Refining a nanobody against CssR

The starting design is a nanobody modelled against a largely helical patch of CssR, a bacterial transcriptional regulatory protein. All structures here are computed, and every gain, loss or lack of change is an estimate rather than a measurement.

Target sequence: MDVFNRPDGVEDSKKTANPSESENNTILVAEDNKETSYFIKVVLEKSGYKVMISADGEDAIKRFMGNKDKIRLLILDVMMPGKNGKEVYDEIVKMSPDIKVIFVSGFTADIIHEEEICKEGQGYLKKPFLAKDLIGKVKEITGE

Starting nanobody: EVQLVESGGGLVQAGGSLRLSCVASGIDVSDSLLAWYRQPPGNERDWVATIYKEEPEYADSVKGRFTVSRDNAKNTLYLQMNSLEPEDTATYYCWDTFEVIWGQGTLVTVSS

Modelled complex:
């Protein structure tokens, strides 16, 4: 039997054969570091998600407002120039209270206390992280 | 069992060119998330370029001078380095993101 028995071919476990179910399968990523953003994009696309990348917080809010019907999850770097990831989330949650988020941070001093992030629908990843850690956190937060 | 072996490093004059190779075994480079990193003497490892399928991405410091590519038939990742500068001196490493494995590195020295 063929190991790849799915007709749409990218990621086995997350995607049904029905493209209409993927309309609410977009992840908005706000990350100014190209290495990190490209890594996140490829890992998540290989797992069957659609990914939008913003390099700053203002652009992330703009893209969210234009695509809120599609966006299932936010992945926000806490430390970005201008509007940081927490500020981005605070604005978006006013418009979409049920939006789920994973915060990403590289600094211990910048780490939001786990109790503040452990609210339902919120997750946290410390840089550096592996592909499996990213995928596992996404599944945990989205309920998969 | 997964192995990455870099080669092609050496001594080159500023303005010159080199092509690095990373031969993979135990994986297919055609569906791998592969990257080049470099470690200048006495410094941390820096990202250079990443490629997945036909889509490369580059660090700003090398964009326009370096090209990452691959030959699926030879199961090999390449880094073509042009217009080399002394600041490009480093040990260059091949990295497979999904397998979490480094190659042994190949030394590039750019003399002025």
């Amino acid at each position: 039997m063929d190991v790849f028995n799915r007709p749409d071919g990218v990621e086995d476990s997350k995607k049904t054969a029905n493209p209409s179910e993927s309309e609410n399968n977009t992840i908005l990523v706000a990350e100014d570091n190209k290495e990190t953003s490209y890594f996140i994009k490829v890992v998540l696309e290989k797992s069957g998600y659609k990914v939008m990348i913003s390099a700053d917080g203002e652009d992330a809010i703009k893209r969210f407002m234009g695509n809120k019907d599609k966006i299932r999850l936010l992945i926000l770097d806490v430390m970005m120039p201008g509007k940081n990831g927490k500020e981005v989330y605070d604005e978006i949650v006013k418009m979409s209270p049920d939006i789920k988020v994973i915060f990403v941070s590289g600094f211990t001093a910048d780490i939001i206390h786990e109790e503040e992030i452990c609210k339902e629908g919120q997750g946290y990843l410390k840089k550096p992280f592996l592909a499996k850690d990213l995928i596992g956190k996404v599944k945990e937060i989205t309920g998969e | 069992e997964v192995q990455l072996v870099e080669s092609g490093g050496g001594l080159v004059q500023a303005g010159g060119s080199l092509r690095l190779s990373c031969v993979a075994s135990g994986i297919d480079v055609s569906d791998s998330l592969l990257a080049w990193y470099r470690q200048p003497p006495g410094n941390e490892r820096d990202w250079v370029a990443t490629i997945y399928k036909e889509e490369p991405e580059y660090a700003d410091s090398v964009k326009g001078r370096f090209t990452v590519s691959r030959d699926n038939a030879k199961n090999t990742l390449y880094l073509q380095m042009n217009s080399l500068e002394p600041e490009d001196t480093a040990t260059y490493y091949c990295w497979d993101t999904f397998e979490v494995i480094w190659g042994q590195g190949t030394l590039v020295t750019v003399s002025s």

Residues are numbered sequentially along each chain, not by an antibody scheme. The nanobody's CDR1 and CDR2 lie against target Y38, V42 and K46, while CDR3 reaches F39, K46, L130 and A131. The framework also takes part, with binder Y37, W47 and D60 meeting target K34 and E35. Each variant is built on the best design so far and compared with it.

The first variant changes L to F at position 33 in CDR1, where the leucine packs against target V42. Predicted binding is greatly reduced. No reliable pose emerges, which suggests too little room for an aromatic ring.

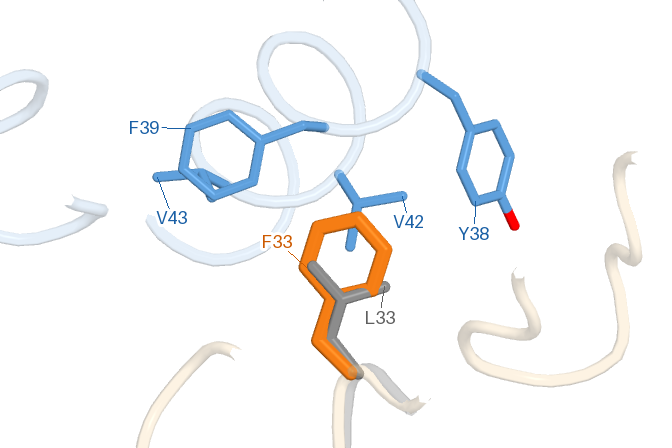
L to F at position 33, overlaid on the earlier pose near target Y38, F39, V42 and V43, with the old side chain gray, the new one orange and target residues blue. Only one of the repeated predictions is pictured each time, with dashes for its possible hydrogen bonds; the text follows the consensus of the predictions, so the two can differ.

Next is E to P at position 57 in CDR2. The glutamate forms a salt bridge with target K34 and rests against Y38. This substitution is expected to help, and it is carried forward. Proline gives up the salt bridge but stays against target Y38. Binder L33 gains packing with Y38 and F39, and binder Y52 with Y38, while binder E55 loses a backbone hydrogen bond to that tyrosine. Proline restricts the backbone, and may settle the loop into a closer fit.

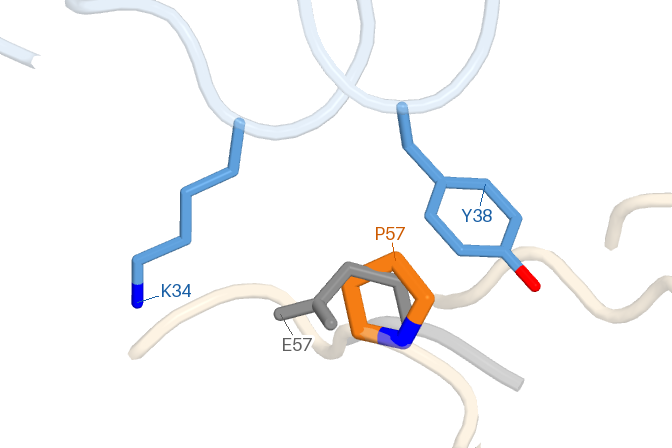
E to P at position 57, with target K34 and Y38.

Another variant combines L to Y at position 33 with Y to L at position 58 in CDR2. The leucine now nestles among target Y38, F39 and V42, whereas the tyrosine only grazes K34. Predicted binding falls sharply, and the nanobody cannot be placed with confidence. Crowding at 33 would fit the phenylalanine result, but either substitution could be responsible.

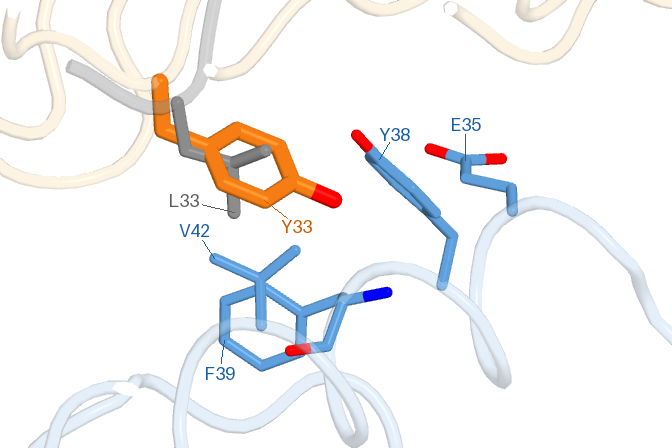
L to Y at position 33, with target E35, Y38, F39 and V42.

Y to E at position 58 replaces that same lightly touching tyrosine on its own. This is expected to hurt badly, and it leaves no dependable pose. So faint a contact with target K34 does not explain the loss; the tyrosine may instead support the nanobody's own structure.

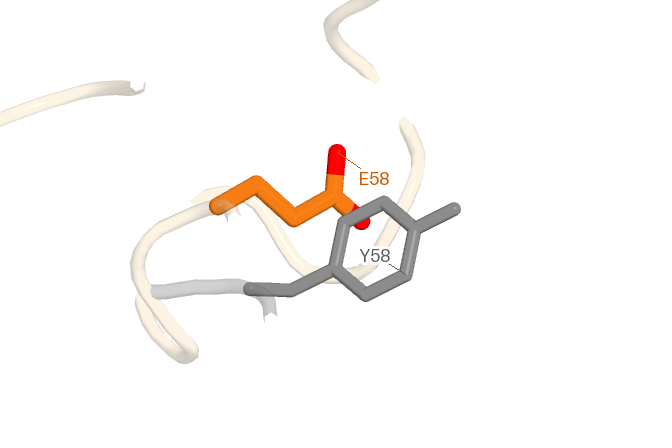
Y to E at position 58, with no target residue near enough to be drawn.

D to L at position 31 in CDR1 comes together with Y to L at position 52 in CDR2. The aspartate forms a salt bridge with target K46. The tyrosine packs against Y38, V42 and K46, makes a backbone hydrogen bond with Y38 and also hydrogen-bonds to K46. Predicted binding is much reduced, with no trustworthy pose. Stripping polar partners from the lysine is a plausible cause, though the two effects cannot be separated.

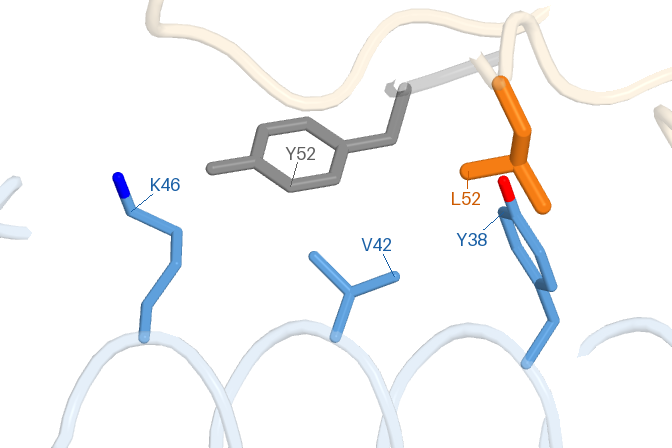
Y to L at position 52, overlaid on the earlier pose beside target Y38, V42 and K46.

The following variant pairs Y to K at position 52 with E to D at position 99 in CDR3. The tyrosine spans target Y38, V42 and K46, while the glutamate has no lasting target contact. The pair is expected to hurt severely, and the placement becomes uncertain. Losing the ring and bringing a positive charge near K46 seems the likelier cause, but it is not tested alone.

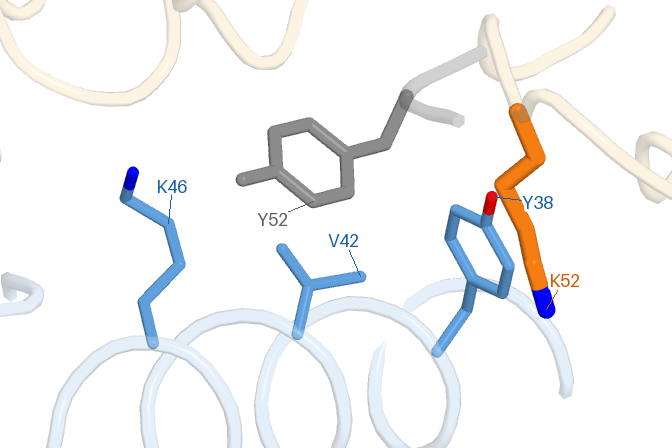
Y to K at position 52, overlaid on the earlier pose beside target Y38, V42 and K46.

E to W at position 54 in CDR2 is tried with V to Y at position 100 in CDR3. The glutamate forms a salt bridge with target K41 but sits near the like-charged E45, and the valine touches L130. Predicted binding is essentially unchanged, so neither substitution is kept. The tryptophan lies across target Y38, K41, V42 and E45, and the new tyrosine still meets L130. Added packing may simply offset the lost salt bridge.

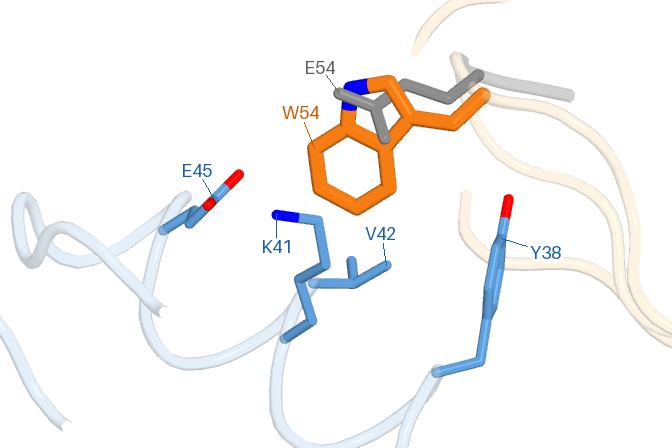
E to W at position 54, with target Y38, K41, V42 and E45.

F to L at position 98 in CDR3 replaces a ring that rests on target K46 and A131. This makes little difference to predicted binding, and phenylalanine stays. Leucine still reaches K46 but not A131, suggesting that the latter contact is dispensable.

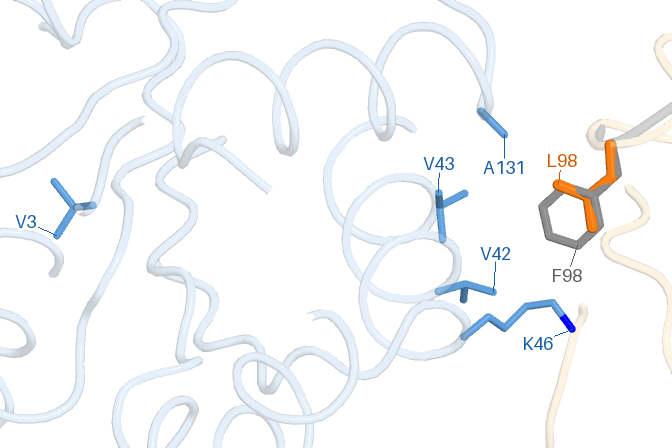
F to L at position 98, with target residues including V42, V43, K46 and A131.

Y to M at position 52 exchanges only the tyrosine that spans target Y38, V42 and K46. Predicted binding drops steeply, and no convincing pose is found. With no second substitution involved, this shows that the prediction depends on the tyrosine. Flexible methionine probably cannot replace its flat ring and polar tip.

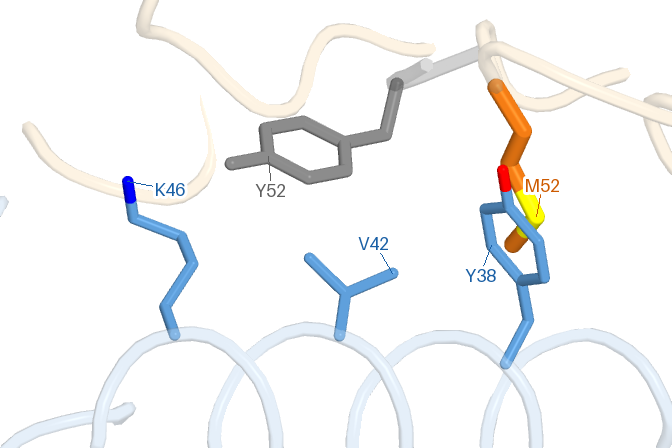
Y to M at position 52, overlaid on the earlier pose beside target Y38, V42 and K46.

T to V at position 50 in CDR2 swaps a hydroxyl for a methyl group in a residue that packs against target Y38. The substitution is expected to hurt. Valine keeps that contact, but binder Y37 loses its packing against target E35. As the two side chains are similar in shape, the hydroxyl may help to organize this part of the interface.

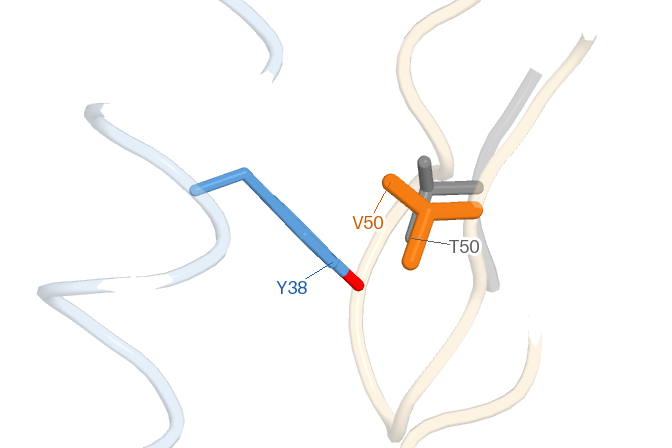
T to V at position 50, with target Y38.

E to D at position 54 shortens the acidic side chain that pairs with target K41 and lies near E45. Predicted binding is improved, and this becomes the best design so far. Aspartate retains both charge interactions and adds packing against target Y38, although binder L33 loses touch with F39 and binder Y52 loses its backbone hydrogen bond to Y38. A shorter side chain may hold the salt bridge at less cost in flexibility.

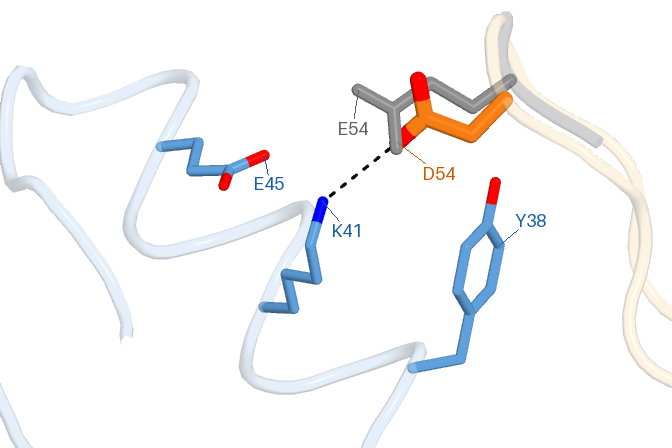
E to D at position 54, with target Y38, K41 and E45.

E to Y at position 99 alters a residue with no persistent target contact. Predicted binding is reduced. The tyrosine finds no stable partner either, so the contacts offer no explanation.

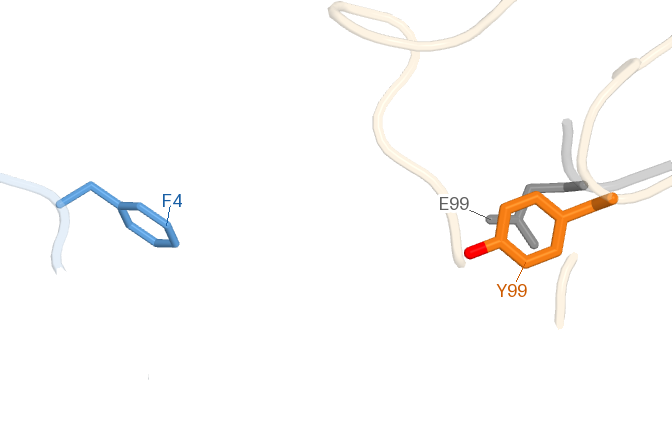
E to Y at position 99, with target F4.

K to R at position 53 in CDR2 is combined with T to Y at position 97 in CDR3. The lysine only brushes target Y38, and the threonine packs against F39. Together they are expected to help, and both are carried forward. Arginine remains peripheral, while the tyrosine packs against target E35 and F39 and hydrogen-bonds to E35. Binder L33 and Y52 recover the contacts they lost earlier, though binder Y37 stops packing against E35 and D54 against Y38. The tyrosine appears well suited to a spot with both aromatic and acidic neighbours, but the gain belongs to the pair.

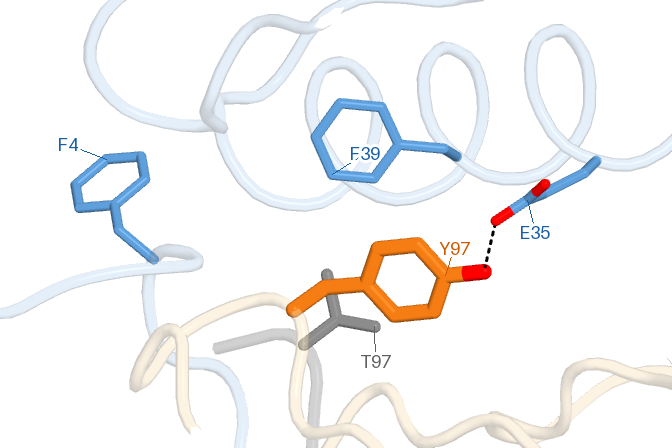
T to Y at position 97, with target F4, E35 and F39.

T to Y at position 50 puts a large ring in place of the threonine against target Y38. Predicted binding is greatly reduced. The tyrosine packs against target E35, Y38 and F39 and hydrogen-bonds to the E35 backbone, but the nanobody shifts. Binder Y52 loses its hold on K46, and binder D54 its salt bridge with K41. The ring seems to win local contacts by displacing the rest of the loop.

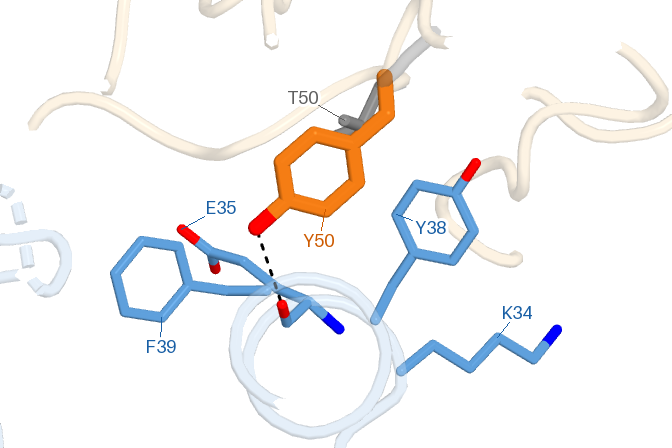
T to Y at position 50, with the old binder overlaid on the new pose near target K34, E35, Y38 and F39.

Y to I at position 52 is paired with F to E at position 98. The tyrosine engages target Y38, V42 and K46, and the phenylalanine touches K46 and A131. This combination is expected to hurt considerably. The pose moves, leaving isoleucine against V42 alone. The new glutamate forms a salt bridge with K46, while binder D31 trades its own for a backbone hydrogen bond. Binder L33 and T50 lose target Y38, although binder Y37 regains packing against E35. Removing the tyrosine could account for this, given the methionine result, but the glutamate may contribute.

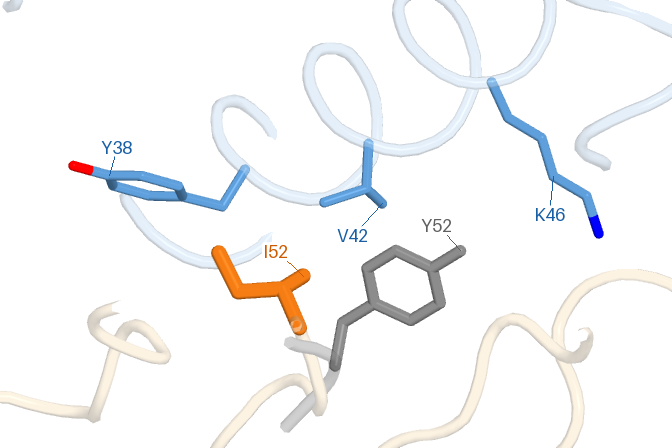
Y to I at position 52, with target Y38, V42 and K46.

The best design overall carries K to R at position 53, E to D at position 54, E to P at position 57 and T to Y at position 97. Its predicted binding is greatly improved over the start, and its interface is modelled with confidence.

Final nanobody: EVQLVESGGGLVQAGGSLRLSCVASGIDVSDSLLAWYRQPPGNERDWVATIYRDEPPYADSVKGRFTVSRDNAKNTLYLQMNSLEPEDTATYYCWDYFEVIWGQGTLVTVSS

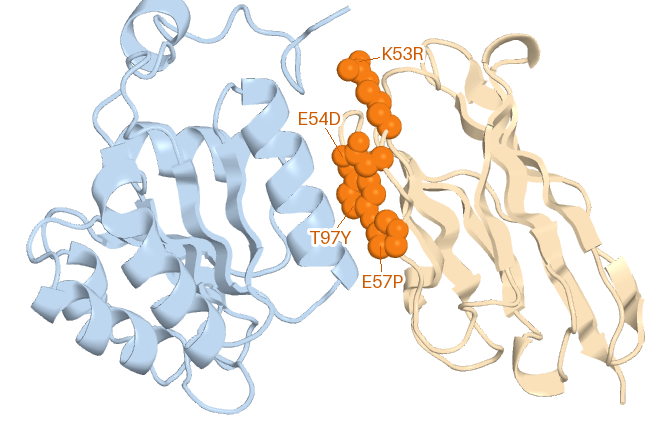
The final complex, with the target pale blue, the binder pale orange and side chains that differ from the start as orange spheres.

The predictions favor a binder that fits closely around target Y38, F39 and V42, using leucine at 33, a small polar threonine at 50, tyrosine at 52 and proline at 57. Around this core they favor partners for the target's charges: binder D31 for K46, D54 for K41, D60 for K34, and Y37 and Y97 for E35, the last tested only alongside R53. Binder W47 packs against K34 and E35, while nonpolar side chains at 98 and 100 cover the edge near K46 and L130 with some latitude in size. The predictions argue against rings at 33 or 50, valine at 50, tyrosine at 99, and replacing binder Y52 or Y58. Extra contacts at one position are not expected to help if they pull the rest of the interface out of place.